The target is a translation elongation factor-like protein from the Microgenomates group.

Target sequence: MAKEGKKVGIVTHFYDKLGVGIIKLEGPLKKGDHLRFEGHSTNFDQVVSEMQFDHKDIDSGAKGKEVGIKLDDKVREGDKVYLV

Starting nanobody, numbered sequentially rather than by an antibody scheme: QVQLQESGGGLVQAGGSLRLSCAASGSFSRFDRMGWYRQAPGKQRELLASIGSGGSTDYADSVKDRFTISRDNAKNTVYLQINSLKPEDTAVYYCNSYPPFVPAGELSYWGQGTQVTVSS

Folding the sequences together gives this model.
């Protein structure tokens, strides 16, 4: 599915073994939101199901926070994240 | 392969202070949570304090008035300031690190420890 929404962040780190991506937020994000991840080798959608900030479970994240999200596929640093 | 190296321990008089350091190297991620533990002879290792990559801290009730954890992400180093030391604080002090979504003690990397000995 190749549609763009509002950019909500950028991937800053990926724990490959765990499938956890760290996203620097540029806008608000909450559980249940639909995301698109885009980069040179990255193009997939998923719903936010589990999210952490500072190793604590959170239901929502604000602009400026670096949040951890369990991802369905691999991402790389610099990949863009959109709300769709 | 994360390597953690503690330092700053030693012999100190009761009422004194020490600053412990733990430098991370290798494949360390700055998004890991880092913690300080101690183990006295004949006792189980106990969690003292932990700090997340965003600066949030947790402390054991027994030390929260005397110990302060801090972190320098640019140096991949965590510190523990231990004040008003008592003989019962005598122990080997360890640091660890672990990724998000993983409970403390699982998939953790540990240092070798630094001895703190408090004389009365």
């Amino acid at each position: 599915m190749a549609k763009e929404g509002k950019k909500v962040g950028i991937v800053t780190h990926f724990y490959d073994k765990l499938g956890v991506g760290i996203i620097k937020l540029e806008g608000p994000l909450k559980k249940g939101d639909h995301l698109r991840f885009e980069g040179h080798s990255t193009n997939f959608d998923q719903v936010v199901s589990e999210m952490q900030f500072d190793h604590k479970d959170i239901d929502s994240g604000a602009k400026g926070k670096e949040v951890g999200i369990k991802l369905d596929d691999k991402v790389r640093e610099g990949d863009k994240v959109y709300l769709v | 392969q994360v390597q953690l190296q503690e330092s700053g321990g030693g012999l100190v008089q009761a009422g004194g202070s020490l600053r412990l350091s733990c430098a991370a190297s290798g494949s360390f991620s700055r998004f890991d949570r880092m913690g300080w533990y101690r183990q006295a002879p004949g006792k189980q290792r106990e969690l003292l304090a932990s700090i997340g990559s965003g600066g949030s801290t947790d402390y054991a009730d027994s030390v929260k008035d005397r110990f302060t954890i801090s972190r320098d992400n640019a140096k991949n180093t965590v510190y523990l300031q231990i004040n008003s030391l008592k003989p019962e604080d005598t122990a080997v002090y360890y640091c660890n690190s672990y990724p998000p979504f993983v409970p403390a003690g699982e998939l953790s990397y540990w240092g070798q420890g630094t001895q703190v000995t408090v004389s009365s």

Every structure and change in binding described here is a computed prediction, not a measurement.

## Step 1: Positions 29 and 101

What do S29N and F101G do to the starting nanobody, the first incumbent?

Predicted affinity falls sharply, and no reliable complex emerges. In CDR1, S29 hydrogen-bonds to target H13 and Y15. In CDR3, F101 lies against target V20, E50, M51, Q52, G68, I69 and K70. Losing that ring is the likelier cause, though the pairing leaves this unproven.

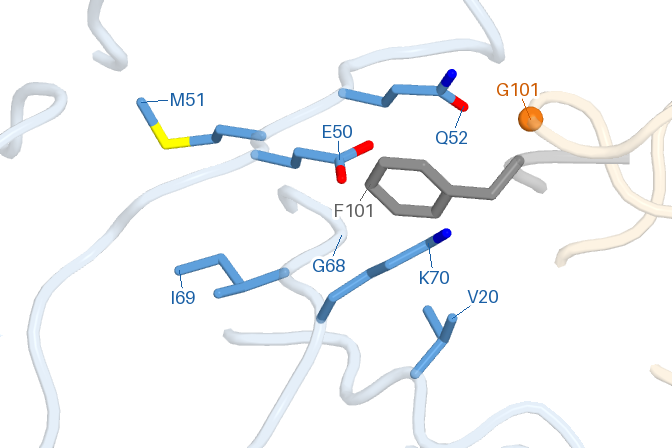
F101G overlaid on the incumbent's pose near target V20, M51 and I69, with old side chains gray, new ones orange and target residues blue. These views use one predicted model apiece and draw its polar contacts as dashes; some don't hold up in repeat predictions, and the text doesn't count them.

## Step 2: Position 52

How does G52K in CDR2 fare?

It is predicted to be strongly deleterious, leaving the binding mode uncertain. G52 only grazes target D54. Lysine could in principle pair with that acid, but there may be no room for a long side chain.

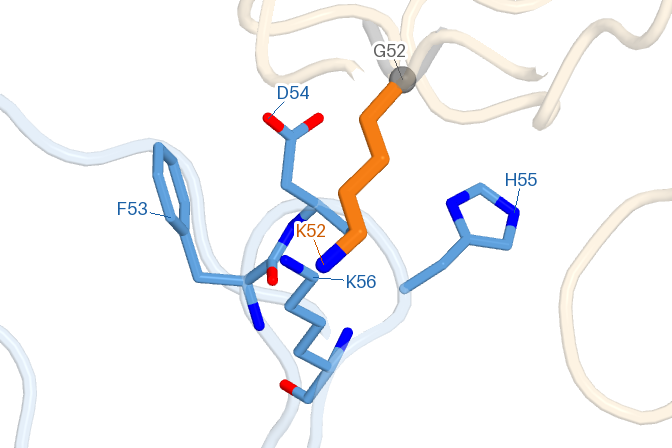
G52K overlaid on the incumbent's pose beside target F53 to K56.

## Step 3: Position 99

What follows from P99H in CDR3?

The variant is predicted to bind far more weakly and cannot be placed reliably. P99 rests against target Y15 and L18, and its backbone hydrogen-bonds to target H55. Histidine probably sacrifices both a compact nonpolar fit and proline's restraint on the loop.

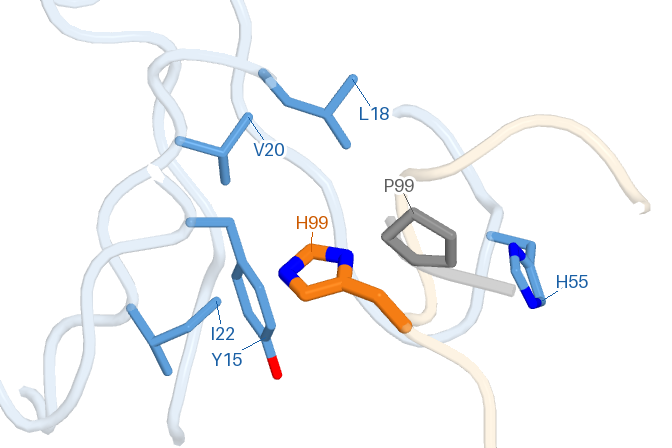
P99H among target Y15, L18, V20, I22 and H55.

## Step 4: Position 56

Does S56T in CDR2 change binding?

Predicted affinity is essentially unchanged, so the incumbent stays. Like serine, threonine hydrogen-bonds to target D54 through both backbone and side chain. The hydroxyl survives, and the extra methyl apparently adds little.

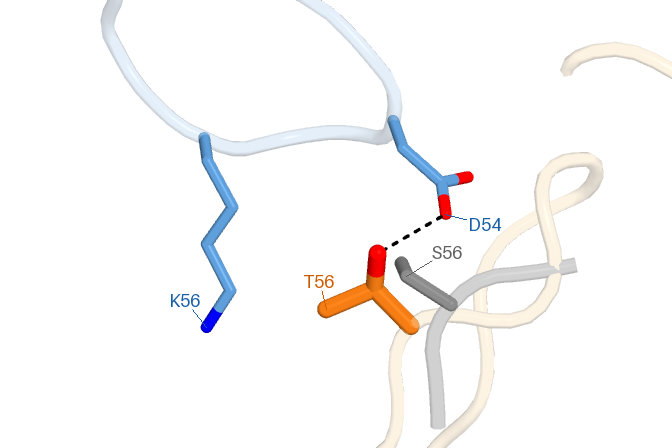
S56T beside target D54 and K56.

## Step 5: Positions 31 and 56

What happens with F31E and S56K together?

Predicted affinity decreases greatly, with no dependable structure. F31 in CDR1 sits against target H13, Y15, I22 and E66, so glutamate would replace an aromatic contact with a charge beside another acid. Lysine also removes the binder hydroxyl that bonds to target D54. Either could be responsible.

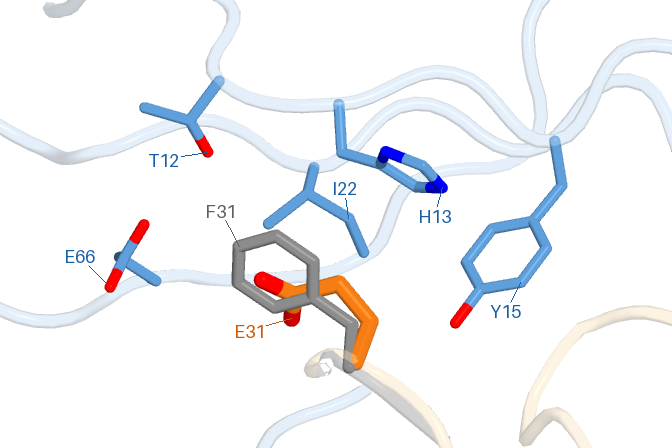
F31E overlaid on the incumbent's pose near target H13, Y15, I22 and E66.

## Step 6: Positions 31 and 98

How does the nanobody respond to F31H with Y98P?

The pair is predicted to be highly deleterious, and the pose is unresolved. Histidine offers target Y15 and I22 a smaller, more polar ring. Y98 in CDR3 touches target H55 and forms a backbone hydrogen bond to it, which proline could disrupt. Their effects cannot be separated.

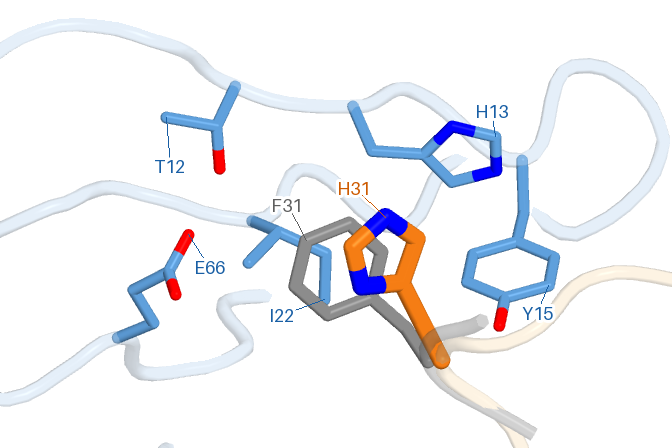
F31H overlaid on the incumbent's pose near target H13, Y15, I22 and E66.

## Step 7: Positions 29 and 32

What is the effect of S29D and D32N in CDR1?

This variant is predicted to bind more weakly. N32 keeps both kinds of hydrogen bond that D32 makes to target Y15. D29 still bonds to target H13 but loses serine's bond to Y15, making it the more plausible culprit.

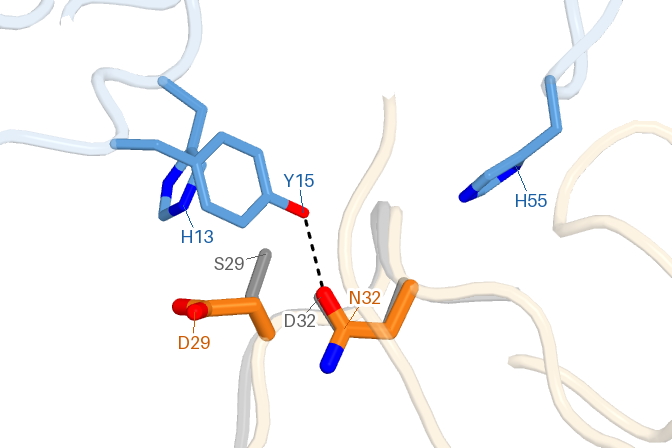
S29D and D32N beside target H13, Y15 and H55.

## Step 8: Position 102

Does V102T in CDR3 matter?

It is predicted to be neutral and is not adopted. The similarly shaped threonine touches target L18 as valine does, suggesting that this contact need not be strictly hydrophobic.

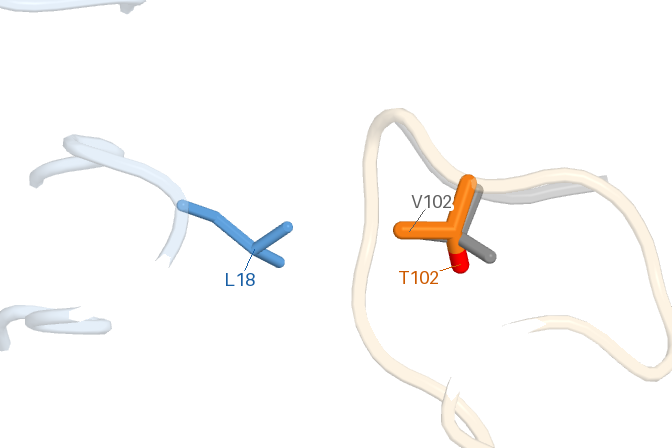
V102T beside target L18.

## Step 9: Positions 29 and 56

What comes of combining S29D with S56E?

Predicted affinity decreases. D29 again lacks the bond to target Y15. Binder E56 gains a salt bridge to target K56 but gives up its hydrogen bonds to target D54, and binder S53 loses its backbone bond there too. The new ion pair apparently cannot cover these losses.

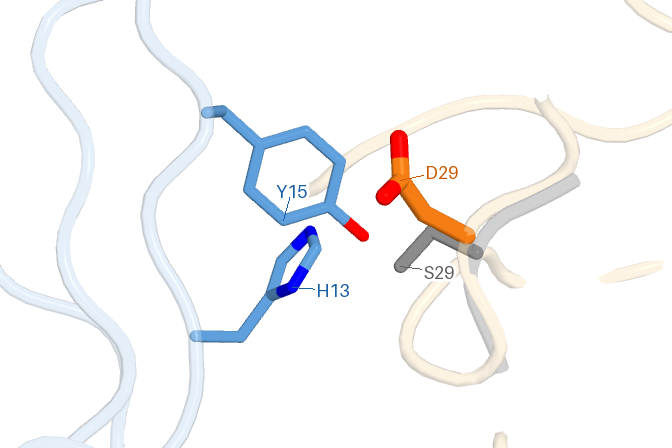
S29D beside target H13 and Y15.

## Step 10: Position 52

What does G52L do?

The nanobody is predicted to bind much more weakly, with no credible pose. Both a charged and a nonpolar replacement have now had this effect, which points to bulk as the problem. Glycine probably lets CDR2 approach target D54 closely.

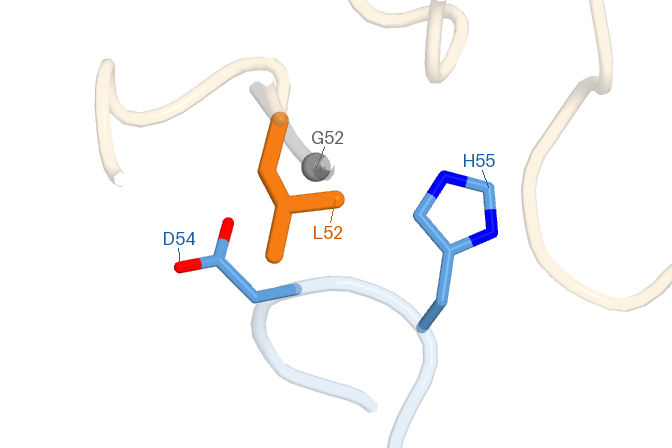
G52L near target D54 and H55.

## Step 11: Positions 53 and 54

How do S53D and G54E in CDR2 fare?

Predicted affinity increases, and this becomes the incumbent. Both residues keep their backbone bonds to target D54. Binder D53 adds a hydrogen bond to target H55, while binder E54 now leans against target F53 and D54. These gains seem to outweigh placing the new acids near target D54 and E66, respectively, though neither mutation is tested alone.

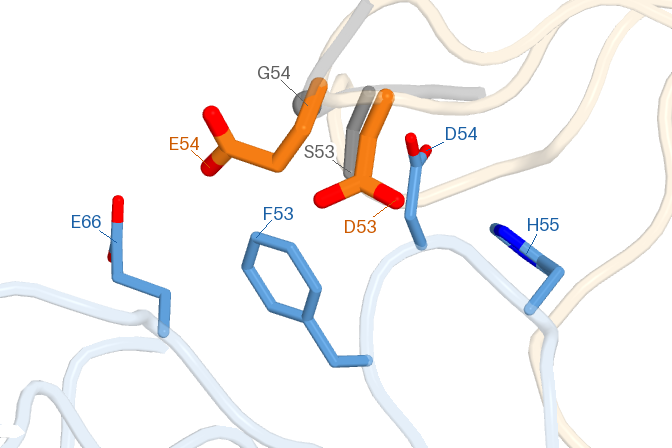
S53D and G54E with target F53, D54, H55 and E66.

## Step 12: Positions 33 and 53

What happens when R33I accompanies D53L?

A large drop in affinity is predicted, and the complex is no longer well defined. R33 in CDR1 lies against target H55, with a backbone bond to it, and binder D53 also hydrogen-bonds to H55. Two greasy side chains probably suit this polar loop poorly.

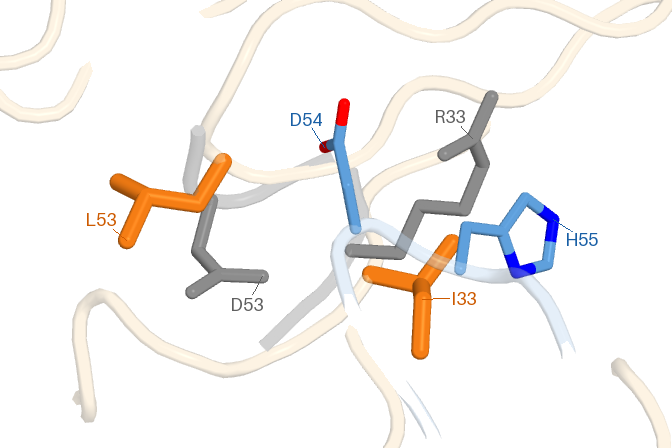
R33I and D53L near target D54 and H55.

## Step 13: Positions 30 and 102

What do R30P and V102I bring?

They are predicted to be deleterious. I102 touches target L18 as before, but P30 in CDR1 loses arginine's salt bridge to target E66 and makes no lasting contact. That loss is the likelier explanation.

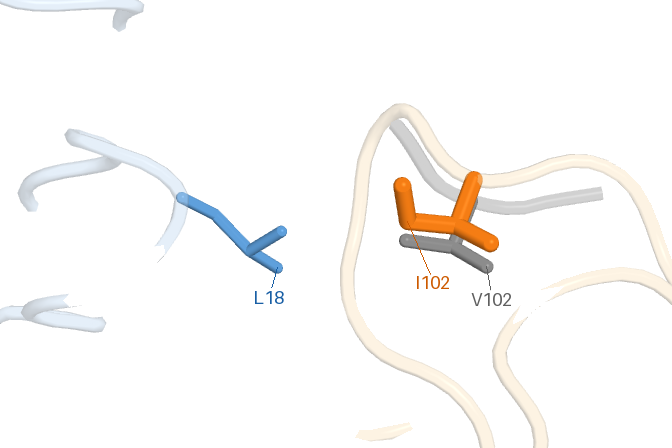
V102I beside target L18.

## Step 14: Positions 54 and 98

How does binding respond to E54N with Y98K?

Predicted affinity declines. K98 makes a backbone bond to target H55, which tyrosine only brushes in this incumbent. However, binder N54 nearly loses touch with target F53 and D54, and binder D58 loses its salt bridge to target K56. A looser CDR2 may account for the decline.

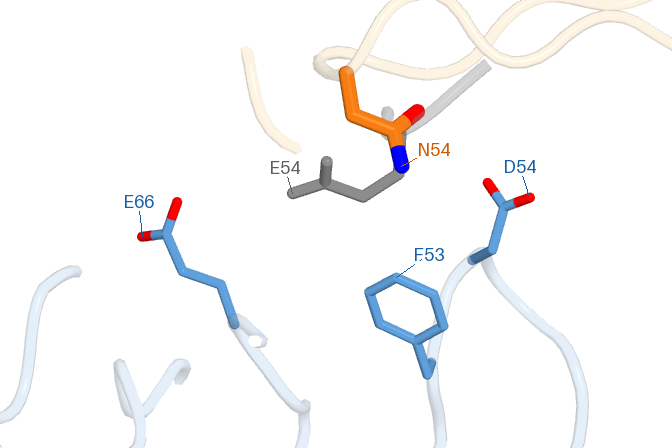
E54N near target F53, D54 and E66.

## Step 15: Position 31

What does F31Y change?

The variant is predicted to bind more tightly and takes over as incumbent. The ring keeps its contacts with target H13, Y15, I22 and E66, and the added hydroxyl hydrogen-bonds to target T12 and E66. Satisfying these polar neighbors probably explains the gain, which comes despite loss of binder D58's salt bridge to target K56.

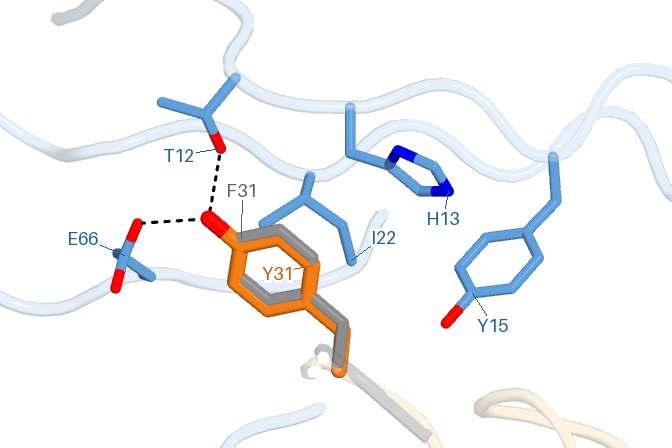
F31Y among target T12, H13, Y15, I22 and E66.

## Step 16: Positions 31 and 32

What follows from Y31F together with D32S?

Predicted affinity drops steeply, and no trustworthy pose remains. The reversion removes the hydroxyl that bonds to target T12 and E66, while serine shortens a side chain bonded to target Y15. Earlier incumbents dock well with F31, so D32S probably contributes.

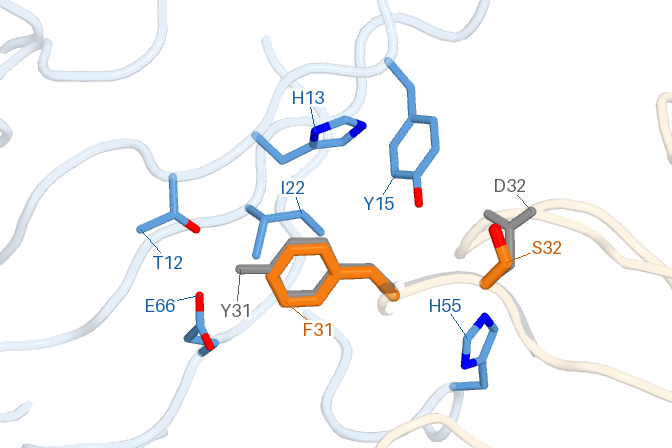
Y31F and D32S near target T12, H13, Y15, H55 and E66.

## Step 17: Positions 32 and 54

What about D32S with E54Y?

This combination is predicted to bind more weakly. S32 retains the hydrogen bonds to target Y15. Binder Y54 keeps its contacts with target F53 and D54 and removes the like charge near target E66. The contacts do not explain the decrease.

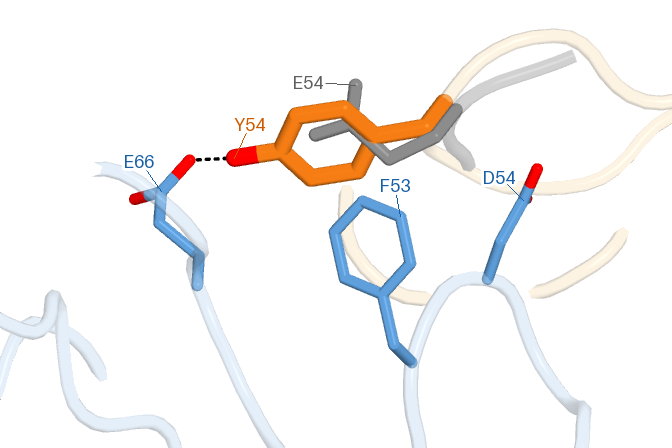
E54Y near target F53, D54 and E66.

## Step 18: Positions 54 and 102

How do E54H and V102A fare together?

They are predicted to be beneficial, giving a new incumbent. Binder H54 preserves the contacts with target F53 and D54 without an acid near target E66. Binder D58 regains its salt bridge to target K56, although binder R33 now approaches that same positive charge. A102 hardly reaches target L18. Relieved repulsion may help, but Y54 offers that too, and neither mutation is isolated.

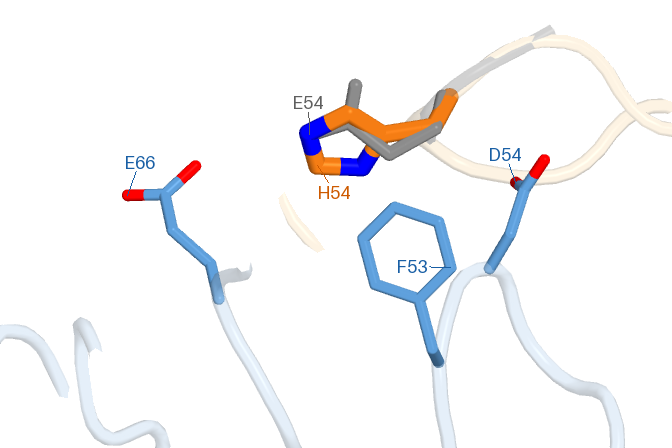
E54H near target F53, D54 and E66.

## Step 19: Position 31

What is the effect of Y31I?

Predicted affinity decreases sharply, so the incumbent stands. Isoleucine still touches target I22 and E66 but loses H13, Y15 and all of tyrosine's hydrogen bonds. Binder S29, D32 and G55 each lose a hydrogen bond as well, suggesting that the ring helps seat the surrounding loops.

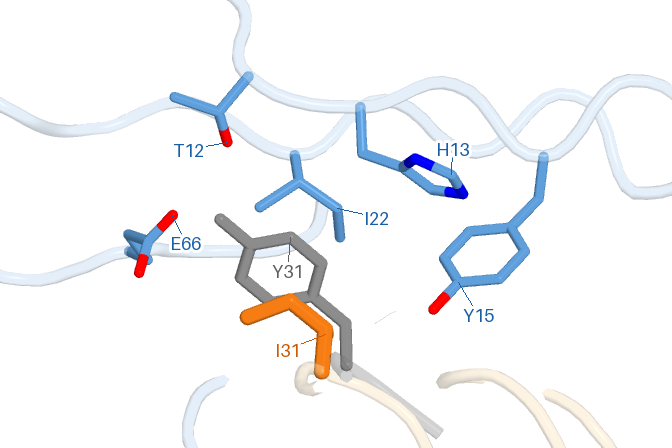
Y31I among target T12, H13, Y15, I22 and E66.

## What this target wants

The best design comes from step 18. It carries F31Y, S53D, G54H and V102A, has a confidently modelled interface, and is predicted to bind far more tightly than the start.

Final sequence: QVQLQESGGGLVQAGGSLRLSCAASGSFSRYDRMGWYRQAPGKQRELLASIGDHGSTDYADSVKDRFTISRDNAKNTVYLQINSLKPEDTAVYYCNSYPPFAPAGELSYWGQGTQVTVSS

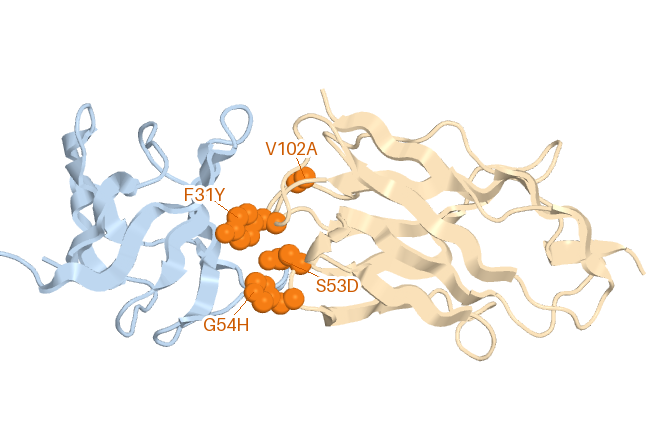
The final complex, with the target pale blue, the nanobody pale orange and the changed side chains as orange spheres.

In CDR1, the predictions favor tyrosine at 31, with its ring against target H13, Y15 and I22 and its hydroxyl reaching T12 and E66. Around it, they favor keeping S29 and D32 for hydrogen bonds to target Y15, R30 for its salt bridge to target E66, and R33 against target H55.

In CDR2, they favor glycine at 52 and backbone hydrogen bonds from positions 53 to 56 to target D54. The best design pairs aspartate at 53 with histidine at 54, which covers target F53. A small hydroxyl side chain, serine or threonine, suits 56.

In CDR3, they favor keeping P99 and P100 against target Y15, and the F101 ring on the strand surface around target V20 and I69. Position 102 appears permissive.

The predictions argue against bulk at 52, a nonaromatic residue at 31 and histidine at 99. On less direct evidence from paired mutations, they also disfavor aspartate at 29, serine at 32, charge at 56, and removing R30 or the F101 ring.